# Edits to a nanobody against a PaaX-like repressor domain

The target was a bacterial protein annotated as transcriptional repressor PaaX-like central Cas2-like domain-containing protein.

Target sequence: MTLRLTKSGERKVFEIYVNDLKINKPKEWDKNWRILIFDIPVKLNSARTALRRKVKDLGFYQFQGSVWFYPYPCEDEILTIAEFFKVSEYIEVITANKILHEEELRKYFKL

Starting nanobody, numbered sequentially and not by an antibody scheme: QVKLEESGGGLVQAGGSLRLSCAASGRTSSIHIVGWFRQTPGKERELVAAIYWRSGTPHYADSVKGRFTISRDNAKSTVYLQMNSLKPEDTAVYYCAAKRRGVMSLYWGPGTQVTVSS

Computed backbone of the complex, before any changes:
């Protein structure tokens, strides 16, 4: 007999998974940048704060409050976090091969 | 709907190895994450390892890092858990679970028993 968790219990298990989430760092950088952008409504401010805190803890470079840079592939991890906080419709991840402040970011990430 | 079925459990001596399989069927294109959980009697299920369906990027609980490896085979819609250097405290029912995009609830398999004897 398979035991099934209640809906609250399933969210708690999912929360534990998100709290332990890490981004794998590949051995070689592909020379692309991942830019997380978002515009989360005021009524969801607690979710916005939680997203920013998690992204900061994952090591993203904060360019602005809602614009964050990372050098490594992270779309799956960001989607997981955004879905957990129910804000996935307000976020985007852009991959770019050139950015204005590349030298600063390479220094920050030691690339 | 997504249906999961675990296999590969059994009895093994401490220090030994087992390989668990989780076969997914149904609407597998919507799967985002597949994870392995384990449960001992009287305790809640705990996350052991998880893998992103699309990228294959893994995640591990601290208690199993370096001993367990999660992997996937896209062609067979199957996720594996290679368990090495097994300890008696790894004894549990192991469950496969899938997270679909846009759905907070998890799809669970029926579980497979792993027993590690000293």
């Amino acid at each position: 007999m398979t035991l099934r968790l209640t809906k609250s219990g399933e969210r708690k298990v999912f929360e534990i998974y998100v709290n332990d989430l890490k981004i794998n760092k590949p051995k070689e950088w592909d020379k692309n940048w991942r830019i997380l952008i978002f515009d989360i409504p005021v009524k969801l401010n607690s979710a916005r704060t939680a997203l920013r805190r998690k992204v900061k803890d994952l090591g993203f470079y904060q360019f602005q409050g809602s614009v964050w840079f990372y050098p490594y592939p992270c779309e799956d991890e960001i989607l997981t976090i955004a879905e957990f906080f129910k804000v996935s419709e307000y976020i985007e991840v852009i991959t770019a091969n050139k950015i204005l402040h590349e030298e600063e970011l390479r220094k920050y990430f030691k690339l | 709907q997504v249906k999961l079925e675990e296999s590969g459990g059994g009895l093994v001596q401490a220090g030994g190895s087992l390989r668990l399989s989780c076969a997914a069927s149904g609407r597998t294109s919507s799967i985002h994450i597949v994870g392995w959980f384990r449960q001992t009697p009287g305790k809640e299920r705990e996350l052991v390892a998880a893998i992103y369906w699309r990228s294959g990027t893994p995640h591990y609980a601290d208690s199993v890092k370096g001993r367990f490896t999660i992997s996937r085979d896209n062609a067979k819609s199957t996720v594996y858990l290679q368990m090495n250097s097994l300890k008696p405290e790894d004894t549990a029912v192991y469950y496969c679970a899938a997270k679909r995009r846009g759905v907070m609830s998890l799809y669970w398999g029926p579980g497979t028993q792993v027993t590690v004897s000293s």

Every structure and binding outcome described here was computed, and none was measured.

Candidate 1. Changing Tyr52 to Phe in CDR2 yielded a binder predicted to grip the target more firmly than its parent, the best design so far, which here was the starting nanobody. The tyrosine had rested against the target's Asp76 and Glu77 and formed a hydrogen bond with Thr80. Phenylalanine gave up that bond, stayed against both acidic residues and also reached the target's Leu21. The hydroxyl was apparently dispensable, perhaps because a wholly nonpolar ring sat more comfortably beside the leucine. This design became the parent.

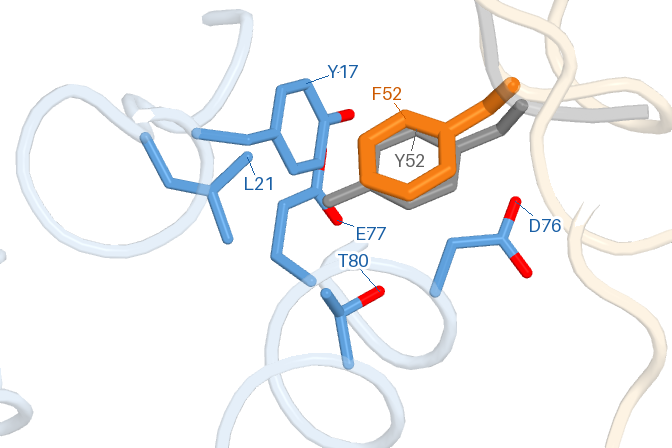
Tyr52 to Phe, with the old side chain in gray, the new one in orange, and the target's Tyr17, Leu21, Asp76, Glu77 and Thr80 in blue. Each close-up shows one of several predicted models, with close polar atoms joined by dashes; the discussion ignores those that don't recur across predictions.

Candidate 2. Arg101 to Phe and Gly102 to Arg, both in CDR3, rendered the binder less potent than the parent in the prediction. Arg101 had lain against the target's Leu79, and the backbone of Gly102 had hydrogen-bonded to Glu83. The edited binder could not be placed reliably on the target, so its contacts were unknown. Moving an arginine one step along the loop did not appear to preserve its role, although either edit could have caused the loss. Neither was kept.

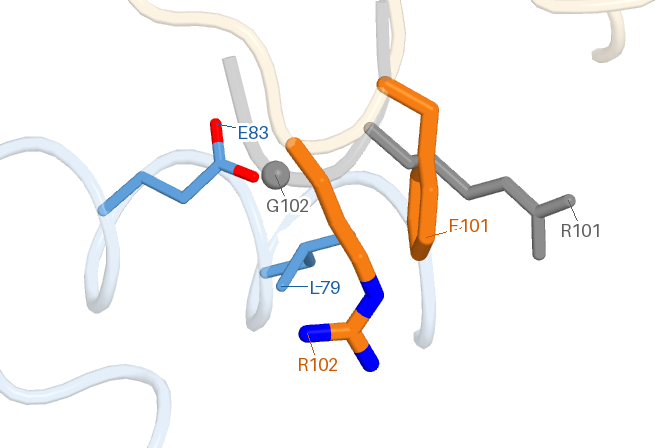
Arg101 to Phe and Gly102 to Arg, shown with the target's Leu79 and Glu83.

Candidate 3. Relative to the parent, Lys99 to Phe and Arg101 to Thr made the nanobody a poorer predicted binder. Lys99 in CDR3 had done two jobs, lying against the target's Phe14 and forming a salt bridge with Glu83, while Arg101 had covered Leu79. No trustworthy model of the new complex emerged. Phenylalanine cannot form a salt bridge and threonine has little reach, so both edits were plausible culprits. The parent was retained.

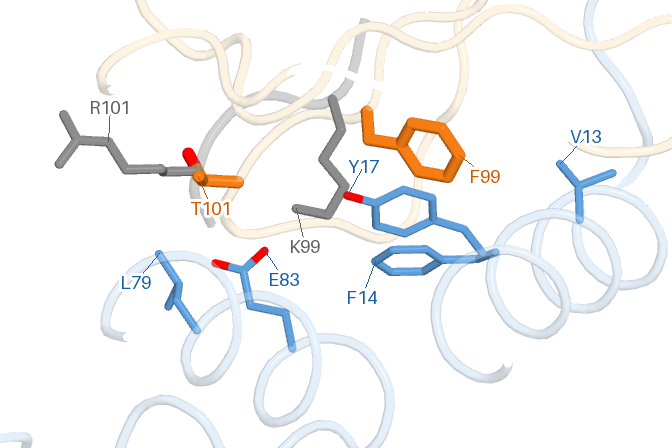
Lys99 to Phe and Arg101 to Thr, shown with target residues including Phe14, Leu79 and Glu83.

Candidate 4. Arg101 to Asp, made alone, tended to worsen predicted binding. The arginine had contacted the target's Leu79, but the position of the aspartate variant was too uncertain to interpret. Leu79 lies on a helical stretch that also carries Asp76, Glu77 and Glu83. A long, positive side chain probably suited this surface, offering a carbon chain to the leucine and a favorable charge to its surroundings. The short, negative aspartate offered neither, and the edit was dropped.

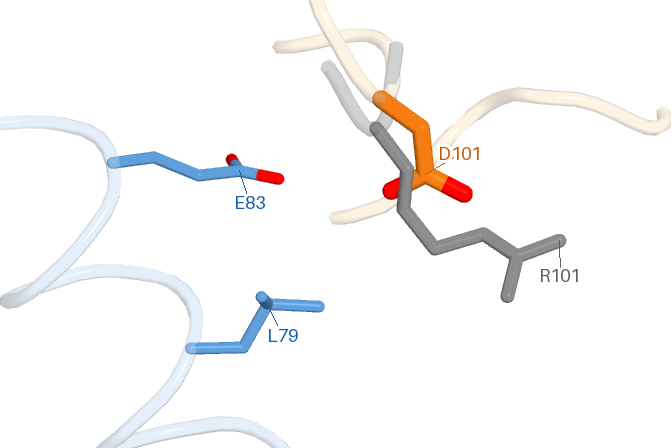
Arg101 to Asp, shown with the target's Leu79 and Glu83.

Candidate 5. In summary, Ser105 to Phe in CDR3 was a roughly neutral change for predicted binding. The serine had only grazed the target's Glu10, and the phenylalanine did no more. A hydrophobic ring generally helps when it can bury itself against a partner, and this one seemed to find none. The parent kept Ser105.

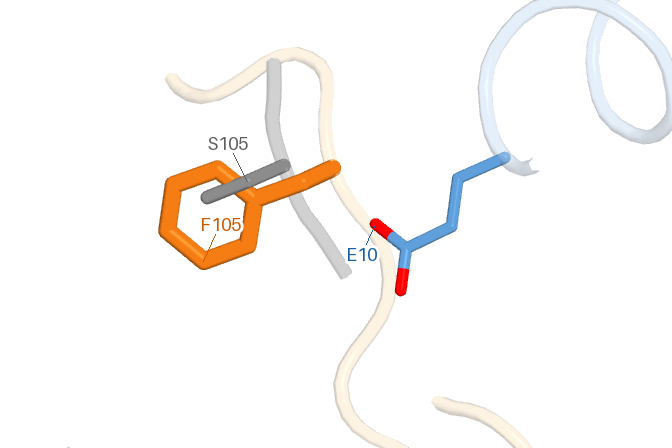
Ser105 to Phe, shown with the target's Glu10.

Candidate 6. Met104 to Arg in CDR3 gave a binder expected to hold the target less firmly than the parent did. Methionine had nestled against the target's Phe84. Arginine lay against Lys86 instead, with its positive charge close to those of both Lys86 and Arg11. Exchanging a nonpolar contact for like-charge repulsion probably explained the loss, and it showed how local the target's charge preferences could be. Met104 stayed.

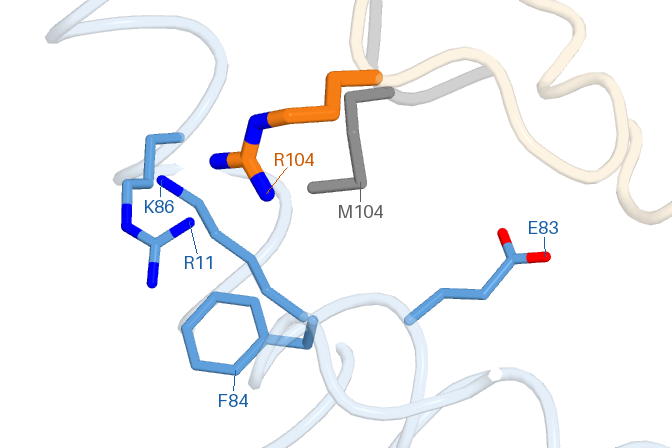
Met104 to Arg, shown with the target's Arg11, Glu83, Phe84 and Lys86.

Candidate 7. Ile33 to Asn in CDR1, together with Arg100 to Asn in CDR3, left the binder less potent than the parent, as modelled. Ile33 had packed against the target's Tyr17 and Thr80, whereas Arg100 had merely brushed Glu83. The prediction did not settle on a dependable binding arrangement. Making the closely packed isoleucine polar looked like the more costly edit, but the pair could not be separated. Both were discarded.

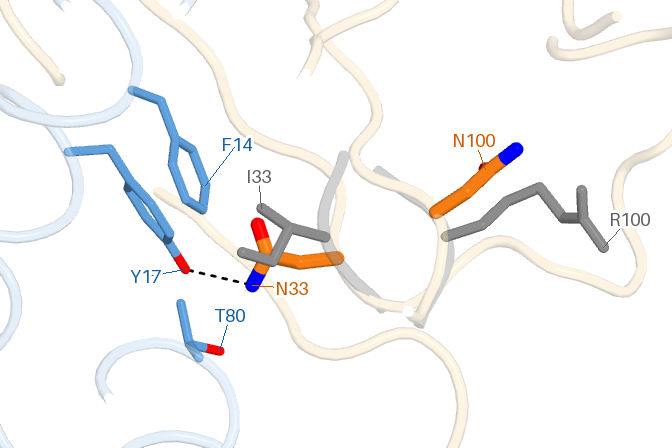
Ile33 to Asn and Arg100 to Asn, shown with the target's Phe14, Tyr17 and Thr80.

Candidate 8. Compared with the parent, Thr57 to His in CDR2 and Arg100 to His in CDR3 made the nanobody a better predicted binder. Thr57 had scarcely reached the target's Asn24 and Glu77, but His57 lay against Asn24 and hydrogen-bonded to Glu77. Position 100 went from a glancing contact with Glu83 to no consistent contact. Elsewhere, the binder's His32 and Phe52 gained packing against Thr80, and its Leu106 against Glu10, while His32 lost its packing against Asp76. The contacts pointed to His57, a longer side chain able to donate a hydrogen bond, although its effect was not isolated. Both edits passed into the new parent.

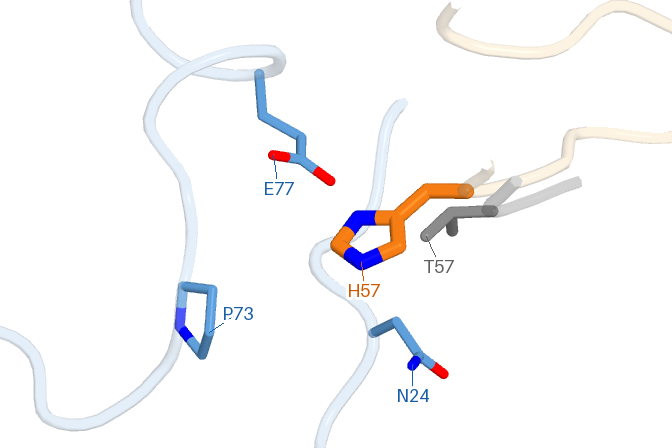
Thr57 to His, shown with the target's Asn24, Pro73 and Glu77.

Candidate 9. Ser105 to Trp tended to weaken binding in the prediction. Where serine had hardly met the target's Glu10, tryptophan reached Arg4 and Thr6, but the binder's Phe52 lost contact with Thr80. Accommodating the large ring may have disturbed the fit elsewhere, though the contacts did not fully explain the result. As with phenylalanine, added bulk here brought no benefit, and the parent stood.

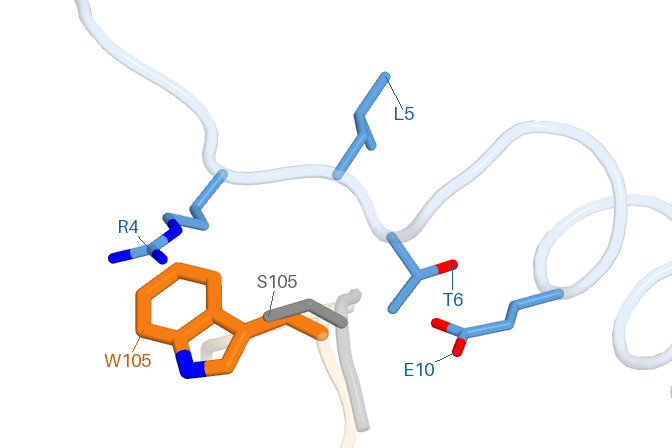
Ser105 to Trp, shown with the target's Arg4, Leu5, Thr6 and Glu10.

Candidate 10. The verdict on Gly102 to Leu was a large setback in predicted binding. The glycine backbone had hydrogen-bonded to the target's Glu83, and with leucine no reliable complex was obtained. Glycine can adopt backbone angles and fit spaces that other residues cannot. A side chain here may therefore have bent CDR3 out of shape or crowded the target, which would also fit the earlier result with arginine. Gly102 was retained.

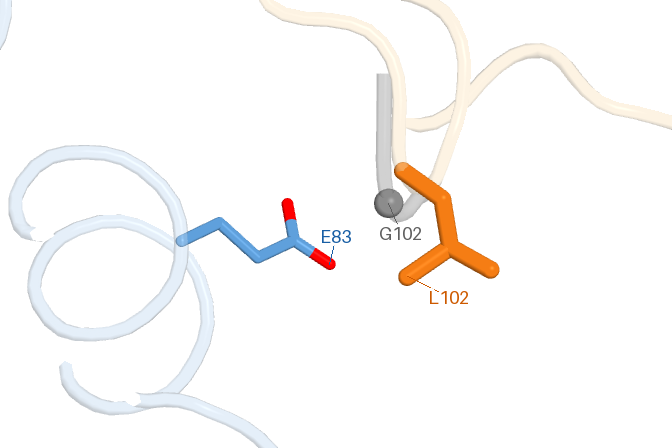
Gly102 to Leu, shown with the target's Glu83.

Candidate 11. Gly102 to Ser and Leu106 to Val produced a binder predicted to grip the target far less firmly than the parent. Gly102 had supplied the backbone bond to the target's Glu83, and Leu106, also in CDR3, had packed against Glu10. The variant's placement was too uncertain to yield contacts. Even a small side chain may have been too much at position 102, but the shorter, branched valine could also have contributed. Neither edit was carried forward.

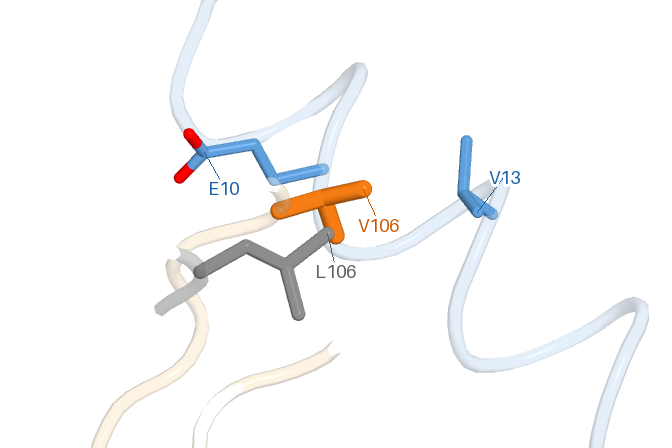
Leu106 to Val, shown with the target's Glu10 and Val13.

Candidate 12. Phe52 to Leu lowered the binder's predicted potency relative to the parent. In this parent the ring spanned the target's Tyr17, Leu21, Asp76, Glu77 and Thr80, of which leucine kept only Tyr17 and Glu77. The binder's Ile33 and Leu47 also came away from Tyr17, and its Arg54 lost a salt bridge with Asp76. New contacts from His32 to the target's Asp76, His57 to Tyr17 and His59 to Ile16 evidently did not compensate. Hydrophobicity alone seemed insufficient at a site that suited a broad, flat ring, so Phe52 remained.

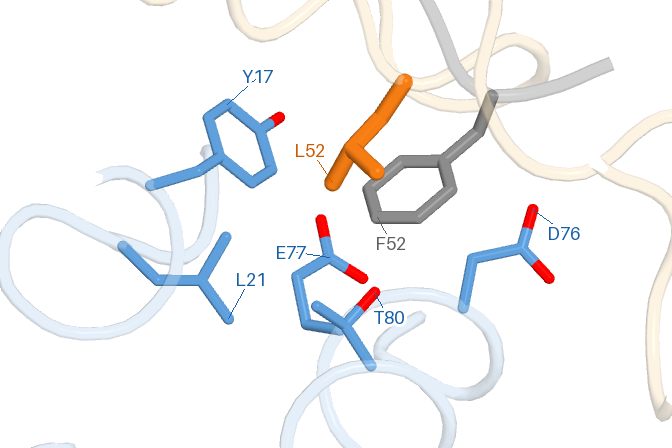
Phe52 to Leu, shown with the target's Tyr17, Leu21, Asp76, Glu77 and Thr80.

Candidate 13. Against the parent, His32 to Ser in CDR1 and Ala50 to Val in CDR2 made the nanobody a much poorer predicted binder. His32 had packed against the target's Leu79 and Thr80 and hydrogen-bonded to the latter, while Ala50 had sat against Tyr17. The new binder had no well-defined position on the target. Serine may have been too short to replace the histidine, or valine too bulky beside the tyrosine, or both. The parent was unchanged.

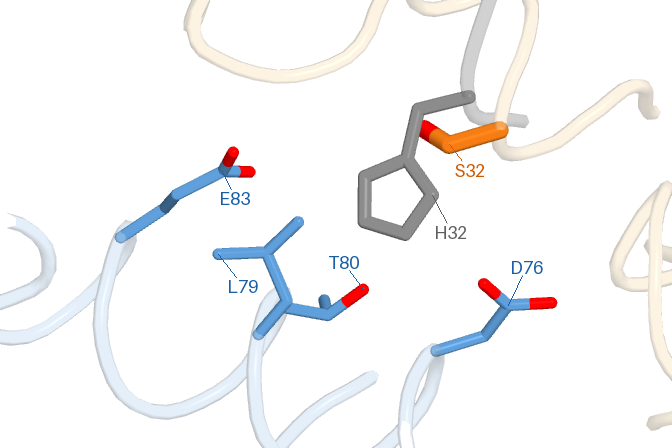
His32 to Ser, shown with the target's Asp76, Leu79, Thr80 and Glu83.

Candidate 14. His57 to Tyr with Leu106 to Gly tended to worsen computed binding. Tyr57 still lay against the target's Asn24 but lacked the histidine's hydrogen bond to Glu77. Gly106 gave up the leucine's packing against Glu10 and only skimmed Leu5 and Phe14. The binder also shifted on the target. Each edit removed an interaction, so the loss could not be assigned to either, and both were set aside.

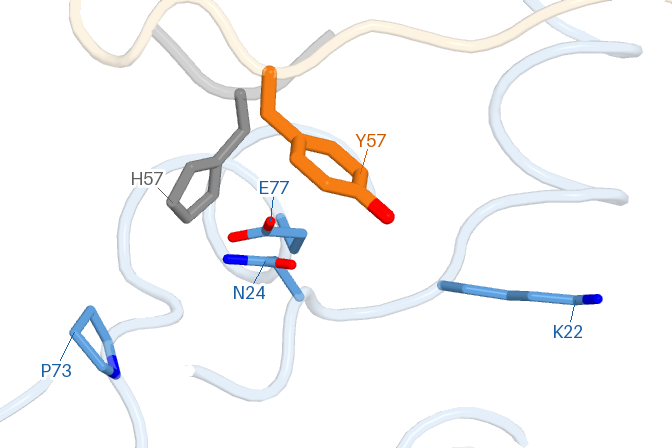
His57 to Tyr, shown with the target's Lys22, Asn24, Pro73 and Glu77.

Candidate 15. Taken together, Phe52 to Trp and Ser105 to Tyr were a major predicted setback. The binder moved, and Trp52 lay against the target's Tyr17, Asp20 and Leu21, away from the Asp76, Glu77 and Thr80 that phenylalanine had also covered. Tyr105 grazed Phe14 where serine had grazed Glu10. The binder's His32 lost the target's Leu79, Ser55 lost its hydrogen bond to Asp76, Leu47 traded Tyr17 for Val13, and His59 gained Ile16. Tryptophan may have been too large for the site, although a share for Tyr105 could not be excluded. Neither edit was kept.

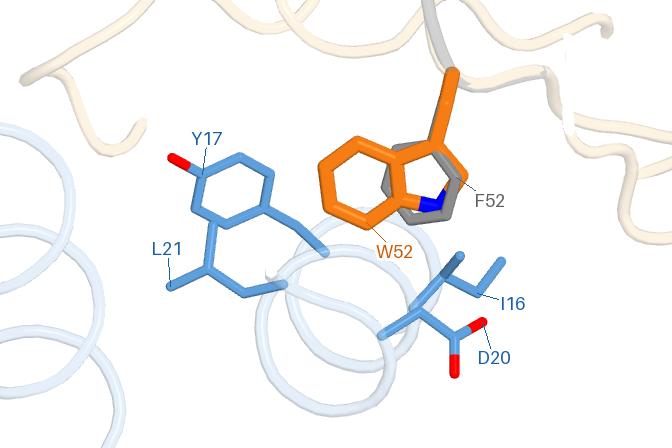
Phe52 to Trp, with the old binder laid onto the new pose, shown with the target's Ile16, Tyr17, Asp20 and Leu21.

Candidate 16. Ala50 to Ser and Pro58 to Ser, both in CDR2, yielded a binder predicted to grip the target far more firmly than the parent. Ser50 preserved the alanine's packing against the target's Tyr17 and added a hydrogen bond to it. Pro58 had made no lasting contact, whereas the backbone of Ser58 hydrogen-bonded to Asn24. The binder's His57 gained packing against Glu77, and its framework Tyr95 against Thr2, while Phe52 lost Thr80 and His59 lost Asp20. Serine probably supplied a polar partner at position 50 with little added bulk, and removing proline freed a backbone NH and may have relaxed the loop. Their separate contributions were unknown, and both entered the new parent.

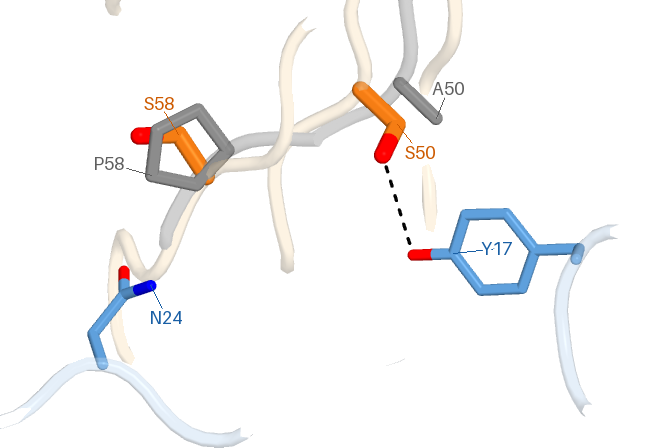
Ala50 to Ser and Pro58 to Ser, shown with the target's Tyr17 and Asn24.

Candidate 17. His32 to Tyr and Phe52 to Lys rendered the binder far less potent than the parent, according to the prediction. His32 had hydrogen-bonded to the target's Thr80 and to the backbone of Asp76 while packing against Leu79 and Thr80. Phe52 had covered Leu21, Asp76 and Glu77. No credible arrangement was found for the variant. Lysine might seem a natural partner for the acidic residues, but it lacks the flat ring, and tyrosine probably could not reproduce the histidine's bonding geometry. Either could have been responsible, and the parent was kept.

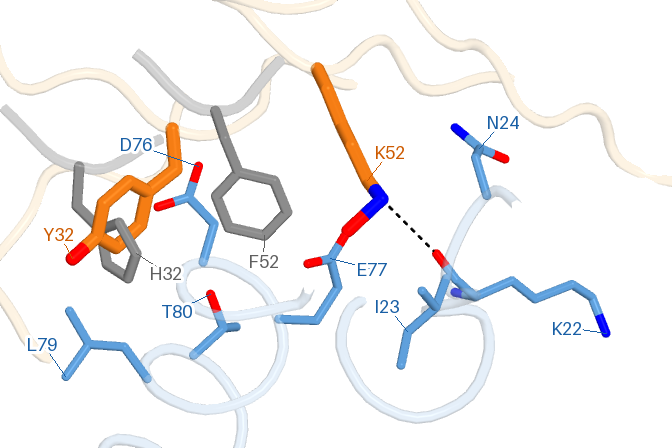
His32 to Tyr and Phe52 to Lys, shown with target residues including Asp76, Glu77, Leu79 and Thr80.

The best design overall was candidate 16, which carried Ala50 to Ser, Tyr52 to Phe, Thr57 to His, Pro58 to Ser and Arg100 to His. It was predicted to bind far better than the starting nanobody, and its interface was modelled with confidence.

Final sequence: QVKLEESGGGLVQAGGSLRLSCAASGRTSSIHIVGWFRQTPGKERELVASIFWRSGHSHYADSVKGRFTISRDNAKSTVYLQMNSLKPEDTAVYYCAAKHRGVMSLYWGPGTQVTVSS

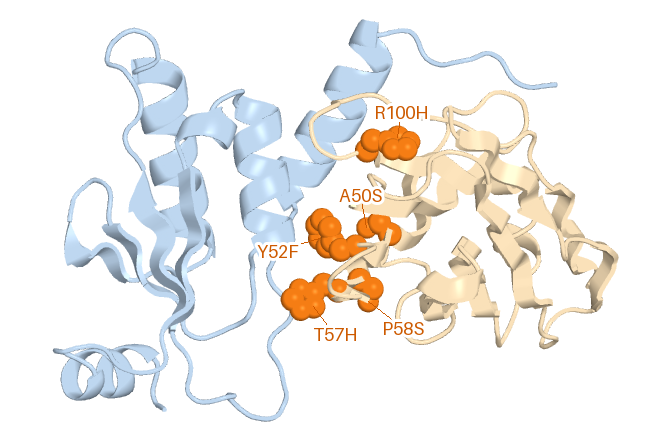
The final complex, with the target in pale blue, the binder in pale orange, and the side chains that differ from the start as orange spheres.

The predictions favored a binder that engaged two helical stretches of the target. Along the one from Glu10 to Tyr17, the binder's Phe37 covered Val13, its Ile33 and Leu47 packed against Tyr17, and its Leu106 and Trp108 engaged Glu10. Along the one from Asp76 to Phe84, the binder's His32 and Ser55 supplied hydrogen bonds, Lys99 formed a salt bridge with Glu83, and Met104 covered Phe84.

In CDR2, the predictions favored a phenylalanine-sized ring at position 52. They also favored designs with a small hydrogen-bonding residue at 50 facing the target's Tyr17, histidine at 57 facing Glu77, and serine in place of proline at 58 facing Asn24, though these gains all came from paired edits. In CDR3, they favored a long, positive side chain at 101, glycine at 102 and a nonpolar residue at 104. They argued against negative charge at 101, positive charge at 104 near the target's Arg11 and Lys86, any side chain at 102, a smaller aliphatic residue at 52, and tryptophan at 105.